# Substitutions at a nanobody's interface with ribosomal protein uL24

The target is large ribosomal subunit protein uL24 from Chromohalobacter salexigens.

Target sequence: MRKIKRDDEVIVIAGKDKGKRGTIKRVLQDGCYVVSGVNMIKRHTKPNPMQGKQGGIVEREAPIHASNVAIFNQETGKADRVGFQIQEDGTKVRIYKSTQKQIDA

Starting nanobody, numbered sequentially rather than by an antibody scheme: EVQLVESGGGLVQPGGSLRLSCTASGMISRIFYMGWYRQAPGNQRELAATIFSDGDTEYADSVKGRFTISRDKNTVYLQMNSLKPEDTAVYYCHLEKIVGLSGVDEYWGQGTQVTVSS

Modelled complex:
Amino acid sequence: MRKIKRDDEVIVIAGKDKGKRGTIKRVLQDGCYVVSGVNMIKRHTKPNPMQGKQGGIVEREAPIHASNVAIFNQETGKADRVGFQIQEDGTKVRIYKSTQKQIDA
Amino acid sequence: EVQLVESGGGLVQPGGSLRLSCTASGMISRIFYMGWYRQAPGNQRELAATIFSDGDTEYADSVKGRFTISRDKNTVYLQMNSLKPEDTAVYYCHLEKIVGLSGVDEYWGQGTQVTVSS
């Protein structure tokens, strides 16, 4: 079971976007995430010579390494850590470590 | 250094099919996505299809249901069905790789011509 999953709310804890919050859009295999509104880059299309030197500009999120990101605990308003707990029916769930409350409830 | 080599373009009648392929060579690690852009004469280059390293795909509305992108290791394919004259363009392979903790580098192929005409 992964600690951080798609759609989790996270906060950037290091790097140029420190303090920004966002939602996980993608979980990548190399220990990176794509987080909404975080690590924005401008993508340019090649200029069309017949239309002058302007290309199209599109902004989108670039990947950010997991070491720069933590789960965000709305109750405390702070970065937190993911723990696991076995429920009465035997299922394993993710919890916020600081409050012991379920992330997915 | 990454080099992208496209193939599979050509001339086809309306309603026909083509399969494009693009192979990335060199030291390839940490691919964020591979995809295809296209550029018709007089127009800006536009996205046709993208496949991300998590397997998710994105398509331009104009090609949804007709084009299918797939990837096998360092090779990306674009299956183009039900081709229309409006699909005539140079198709460019595109790759982004992750650099460091939050950077990306991008690479482009030379392009392959697709012409849909009777």
């Amino acid at each position: 079971m992964r600690k951080i999953k798609r759609d989790d709310e996270v906060i950037v804890i290091a790097g140029k976007d420190k303090g920004k919050r966002g939602t996980i859009k993608r979980v990548l295999q190399d220990g990176c995430y794509v987080v909404s509104g975080v690590n924005m880059i401008k993508r340019h299309t090649k200029p069309n010579p017949m239309q002058g030197k302007q290309g199209g500009i599109v902004e989108r999120e670039a990947p950010i390494h997991a070491s720069n990101v933590a789960i965000f605990n709305q109750e405390t308003g702070k970065a937190d850590r993911v723990g696991f707990q076995i429920q009465e029916d035997g299922t394993k769930v993710r919890i916020y470590k600081s409050t012991q409350k379920q992330i997915d409830a | 250094e990454v080099q992208l080599v496209e193939s599979g373009g050509g001339l086809v009648q309306p309603g026909g099919s083509l399969r494009l392929s693009c192979t990335a060579s060199g030291m390839i690690s940490r691919i964020f996505y591979m995809g295809w852009y296209r550029q018709a004469p007089g127009n800006q280059r536009e996205l046709a299809a993208t496949i991300f390293s998590d397997g998710d795909t994105e398509y331009a509305d104009s090609v949804k249901g007709r084009f299918t992108i797939s990837r096998d290791k360092n090779t990306v394919y674009l299956q183009m069905n039900s081709l229309k004259p409006e699909d005539t363009a140079v198709y460019y392979c595109h790759l982004e790789k992750i650099v460091g903790l939050s950077g990306v580098d991008e690479y482009w192929g030379q392009g392959t011509q697709v012409t849909v005409s009777s």

All structures and binding effects described here are predicted by computation, not measured in a laboratory.

## CDR2 and the target's Arg26

Round 1 makes F52R, replacing a CDR2 phenylalanine that packs against the target's Arg26. The substitution is predicted to weaken binding greatly. No reliable pose emerges, plausibly because a positive charge now sits beside a target arginine.

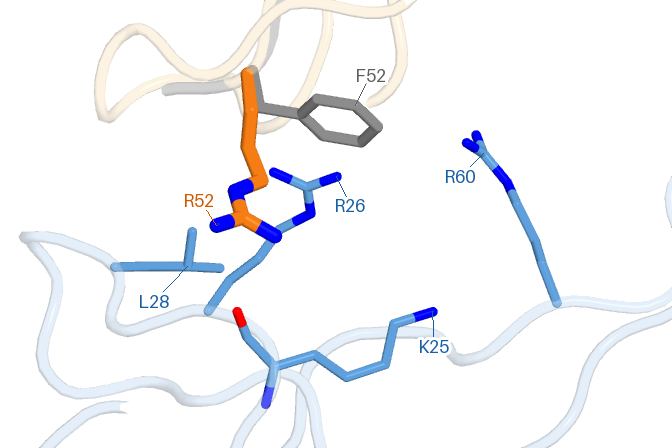
F52R overlaid on the parent pose near target Arg26 and Arg60, with the old side chain gray, the new one orange and target residues blue. Here and below, any dashes link polar atoms that lie close in one sampled model; the text goes by what most predictions agree on, which may be fewer bonds.

Round 2 gives the same Phe52 the opposite charge with F52D. The modelled interface deteriorates sharply, again leaving no dependable pose. Since neither charge works, the ring's broad surface is probably what matters.

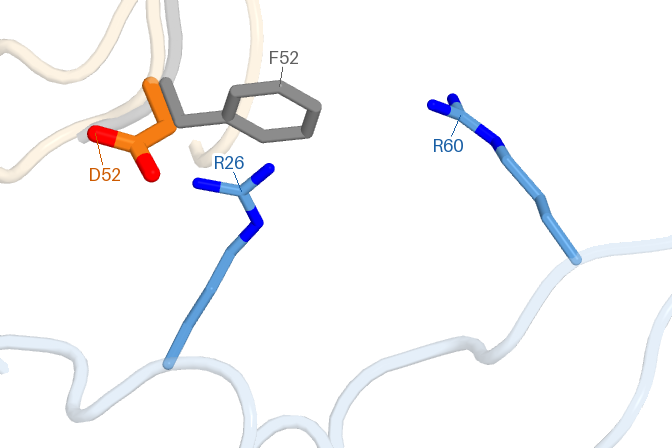
F52D overlaid on the parent pose near target Arg26 and Arg60.

In round 3, D54A removes a CDR2 aspartate that both rests against the target's Arg26 and forms a salt bridge with it. This variant is expected to be a much weaker binder. Its placement is uncertain; alanine likely offers too little of either charge or surface. The starting design remains the parent sequence.

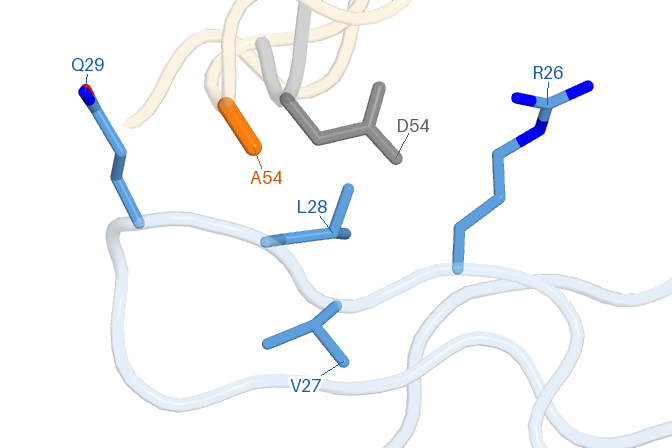
D54A near target Arg26 and Leu28.

## The loops facing the target's Arg60 and His65

Round 4 combines Y33N+L101R+S102T. In CDR1, Tyr33 packs on and hydrogen-bonds to the target's Arg60. In CDR3, Leu101 lies against the target's His65, with a hydrogen bond between their backbones, and Ser102 makes a backbone hydrogen bond to the target's Asn39.

The combination is predicted to strengthen binding and becomes the parent sequence. Asn33 has no lasting contact, Arg101 preserves both His65 interactions, and Thr102 keeps its hydrogen bond while adding packing on target Asn39 and Ile64. Threonine's extra methyl may help, but no single substitution can be credited.

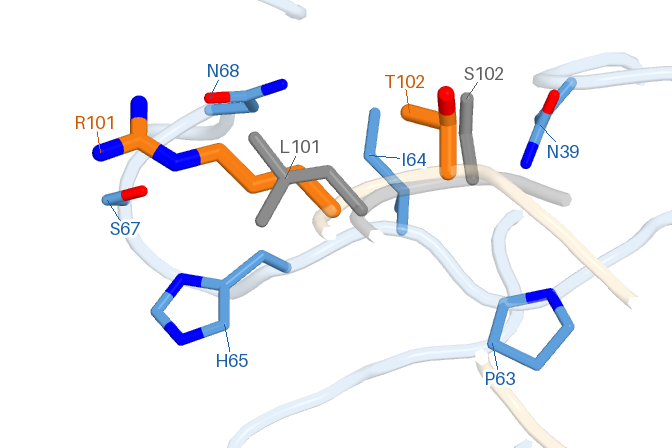
L101R+S102T near target Asn39, Ile64 and His65.

Round 5 applies N33L to that unengaged asparagine. The modelled interface improves, and the leucine is carried forward. It only grazes the target's Arg60, so contacts explain little, though a nonpolar side chain may suit the arginine's hydrocarbon stem.

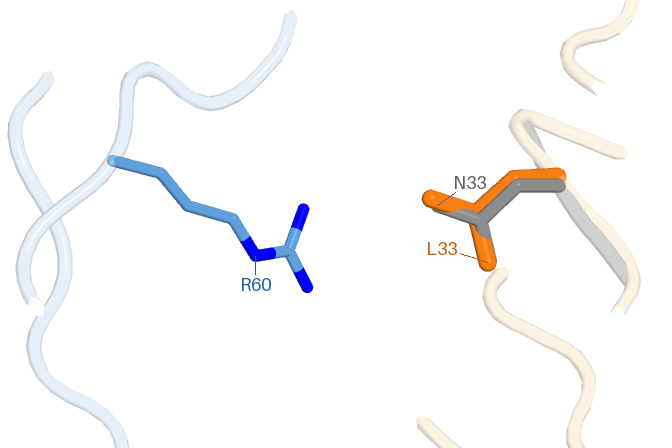
N33L beside target Arg60.

## Around the target's Arg26, Asp30 and Arg43

Round 6 tests D54I, where the binder's Asp54 now packs on target Arg26 and Leu28 and pairs with Arg26's charge. Predicted binding weakens, so the aspartate stays. Isoleucine retains the packing but loses the salt bridge, and new contacts elsewhere, including one between binder Arg30 and target Asp30, do not compensate. Together with D54A, this suggests that the negative charge matters.

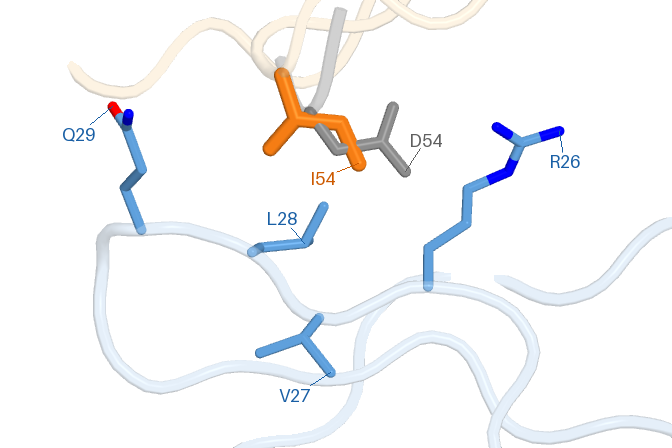
D54I near target Arg26 and Leu28.

Round 7, S29F, enlarges a CDR1 serine that has no persistent target contact. Predicted binding is essentially unchanged, and the substitution is not kept. The phenylalanine also fails to engage the target, so its added surface apparently goes unused.

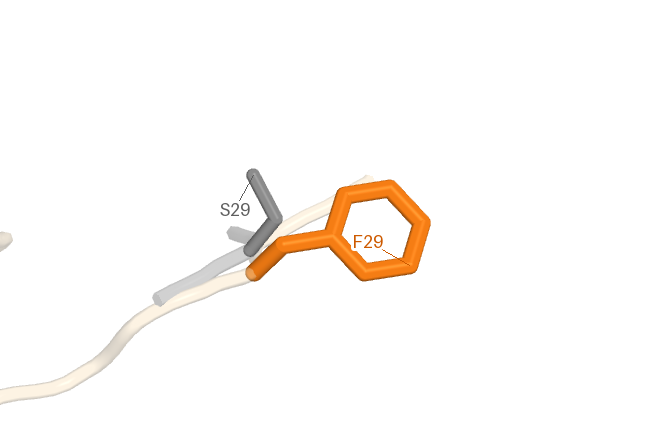
S29F, with no target residue close enough to draw.

In round 8, E106W replaces a CDR3 glutamate salt-bridged to the target's Arg43. The modelled interface is about as good as before. Tryptophan packs on Arg43, binder Tyr37 and Arg45 gain contacts with target Thr45, and binder Arg30 pairs with target Asp30. These gains may offset the lost charge pair.

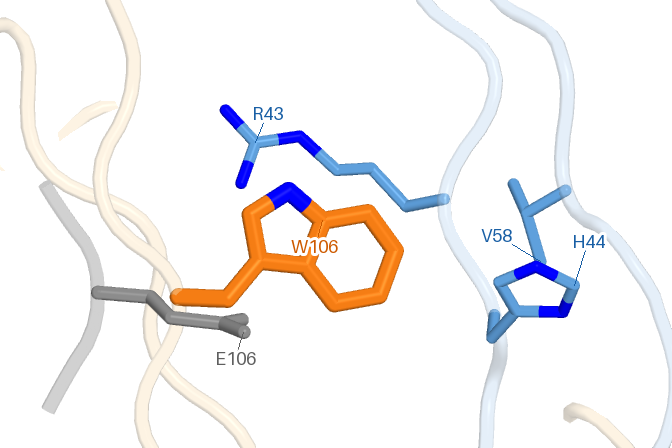
E106W near target Arg43, His44 and Val58.

Round 9 shortens the same salt-bridging glutamate with E106D. Expected binding again holds level, although aspartate hardly reaches the target's Arg43. This salt bridge therefore seems dispensable, but with nothing gained, the parent sequence keeps Glu106.

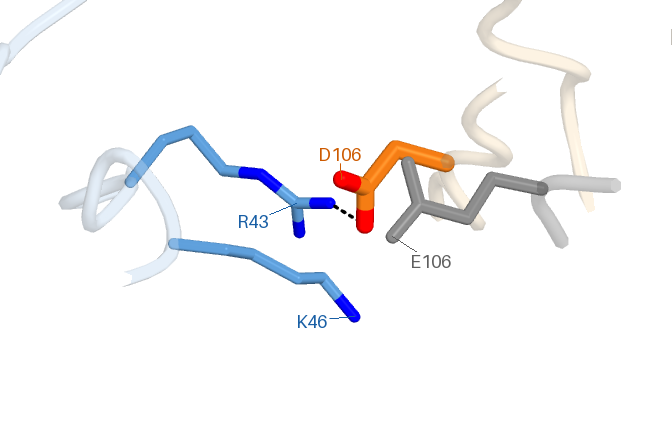
E106D near target Arg43 and Lys46.

Round 10 makes R30K+I31M+E96T. In CDR1, Arg30 rests on the target's Asp30 and Ile31 brushes it; in CDR3, Glu96 forms salt bridges with target Arg43 and Arg60.

The variant is expected to be a weaker binder and is set aside. Lys30 still touches Asp30, but Met31 and Thr96 make no stable contacts, while binder Leu33, Thr50 and Glu58 pick up interactions with Arg60. Losing Glu96's salt bridges is a plausible cost, though the three effects cannot be separated.

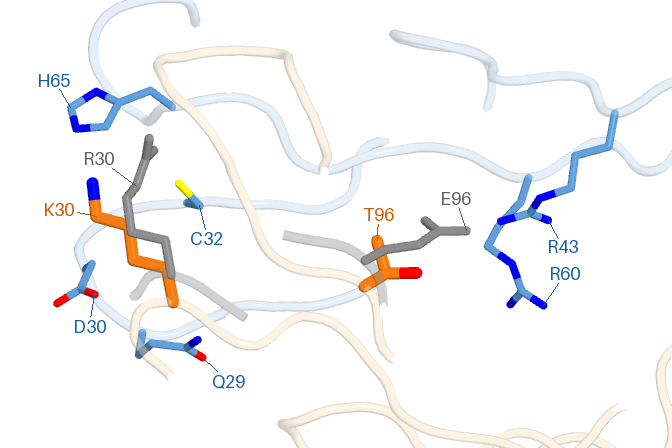
R30K+E96T near target Asp30, Arg43 and Arg60.

Round 11 changes Glu96 alone with E96Y, again removing its salt bridges to target Arg43 and Arg60. This is predicted to strengthen binding, and Tyr96 enters the parent sequence.

The tyrosine packs on the target's Ile41 and hydrogen-bonds to Arg43. Elsewhere, binder Arg30, Leu33 and Gln44 gain interactions with target Asp30, Arg60 and Thr45 respectively, while binder Asp54 and Ile98 lose some packing. Position 96 apparently needs no charge if its side chain can reach the target: tyrosine serves both a nonpolar and a polar neighbor, where the short threonine engaged neither.

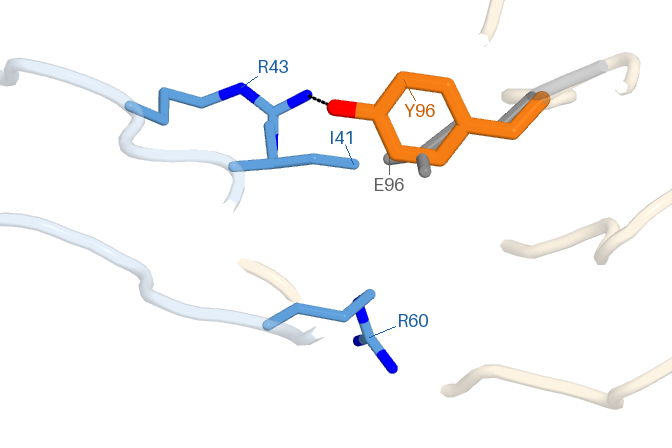
E96Y near target Ile41, Arg43 and Arg60.

## The surface around the target's Pro63 and its flanks

Round 12 introduces T102W where the binder's threonine packs on target Ile64 and makes a backbone hydrogen bond to target Asn39. The modelled interface deteriorates, so threonine is retained. The hydrogen bond survives, but the Ile64 packing disappears, as does binder Gln44's contact with target Thr45. Tryptophan is probably too bulky to settle here.

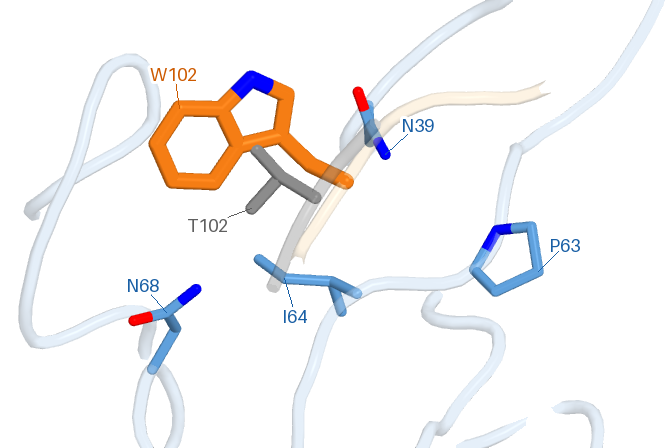
T102W near target Asn39 and Ile64.

Round 13 combines F32D+S53R+R101A. The binder's Phe32 sits on a hydrophobic patch of target Leu28, Val34 and Pro63, and Ser53 lightly touches Leu28. Arg101 packs on target His65, bonds to its backbone and hydrogen-bonds to target Ser67.

A much weaker binder is predicted, with no trustworthy pose, and none of these substitutions is kept. Burying aspartate against a nonpolar patch is likely costly, but adding an arginine to CDR2 or trimming Arg101 could also contribute.

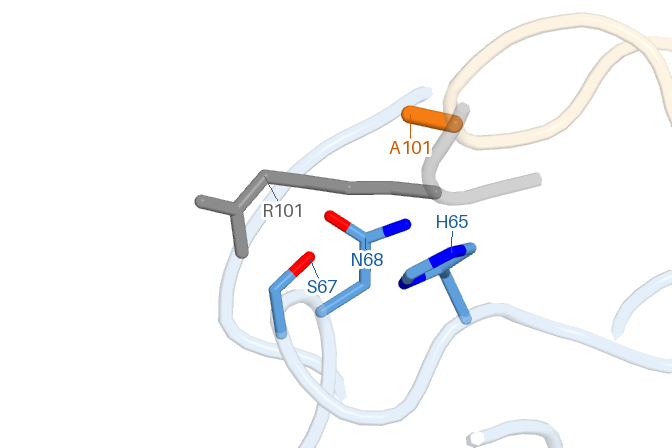
R101A near target His65, Ser67 and Asn68.

In round 14, D56A removes another CDR2 aspartate that packs on and salt-bridges to the target's Arg26. Predicted binding stays about the same, and the parent sequence stands. Alanine scarcely touches Arg26, while binder Ile98 regains packing on target Cys32. The neighboring Asp54 and Glu58 may supply enough negative charge; the binder's acidic residues do not appear equally important.

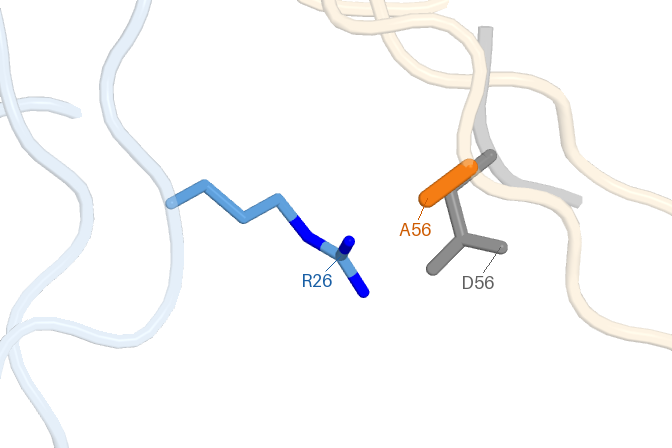
D56A beside target Arg26.

Round 15 makes R30K+F32H+Y96F. The binder's Arg30 pairs with target Asp30, Phe32 covers the target's hydrophobic patch, and Tyr96 contacts target Ile41 and Arg43.

The modelled interface deteriorates severely, and the variant is dropped. Without a credible pose, the cause is uncertain. Histidine is more polar than phenylalanine, Phe96 lacks the hydroxyl for bonding to Arg43, and lysine may pair differently with Asp30. Conservative-looking changes can evidently be costly together.

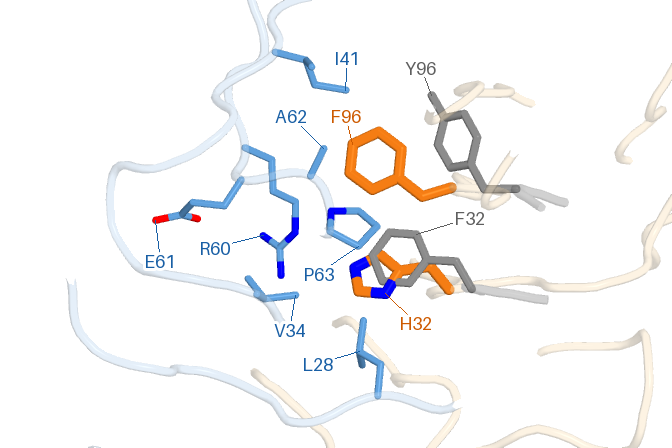
F32H+Y96F near target Leu28, Val34, Ile41 and Pro63.

Round 16, L33A, trims the binder leucine that now packs on the target's Arg60. This is predicted to weaken binding, so leucine stays. Alanine loses the contact, and the gains elsewhere, binder Asp54 with target Arg6 and binder Ile98 with target Cys32, do not make up for it. As round 5 suggested, a sizeable nonpolar side chain seems to fit better here than a short one.

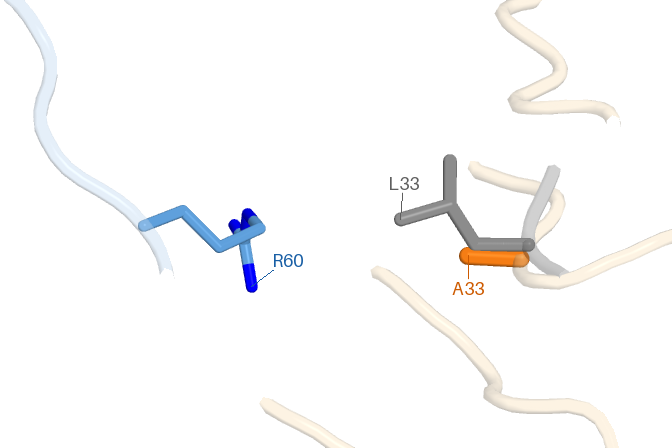
L33A beside target Arg60.

Round 17 adds a hydroxyl with F32Y to the binder ring lying on target Leu28, Val34 and Pro63. The result is expected to be a stronger binder and becomes the parent sequence. Tyrosine keeps all of that packing and adds a hydrogen bond to the backbone of target Glu61. The likely advantage is a polar bond gained without surrendering hydrophobic surface.

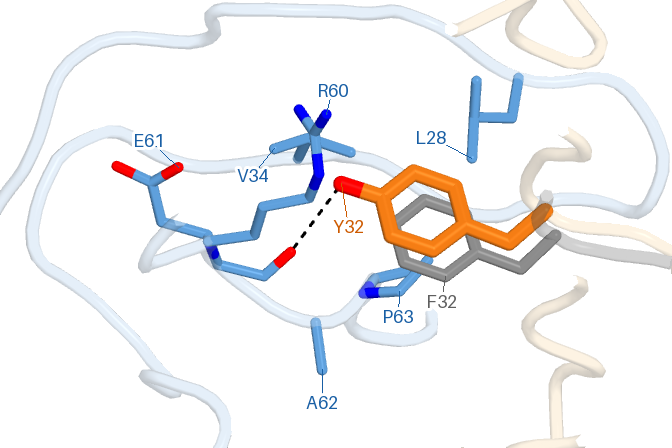
F32Y near target Leu28, Val34, Glu61 and Pro63.

## What the predictions favor against uL24

The best design carries F32Y+Y33L+E96Y+L101R+S102T. It has a confidently modelled interface and is predicted to bind much more strongly than the starting nanobody.

Final sequence: EVQLVESGGGLVQPGGSLRLSCTASGMISRIYLMGWYRQAPGNQRELAATIFSDGDTEYADSVKGRFTISRDKNTVYLQMNSLKPEDTAVYYCHLYKIVGRTGVDEYWGQGTQVTVSS

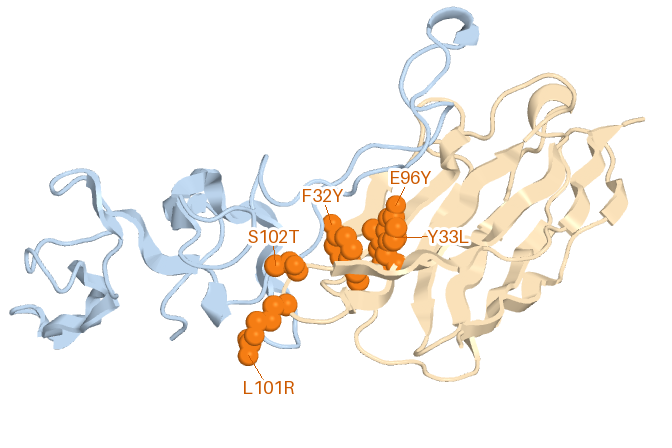
The final complex, with the target pale blue, the binder pale orange and side chains that differ from the start as orange spheres.

The predictions favor tyrosine at binder positions 32 and 96, where a ring covers nonpolar target surface and a hydroxyl finds a partner. Around the target's Arg26 and Arg60, they favor packing from binder Phe52 and Leu33 together with Asp54's negative charge. In CDR3, compact Thr102 suits the target's Asn39 and Ile64, and Arg101 engages target His65 and Ser67, although its individual benefit is untested. Binder positions 29, 56 and 106 tolerate the changes tried.

The models argue against a charge at binder position 52, losing the acid at 54, a short side chain at 33 and great bulk at 102. Aspartate or histidine at 32 also looks risky, though each was tried only alongside other substitutions.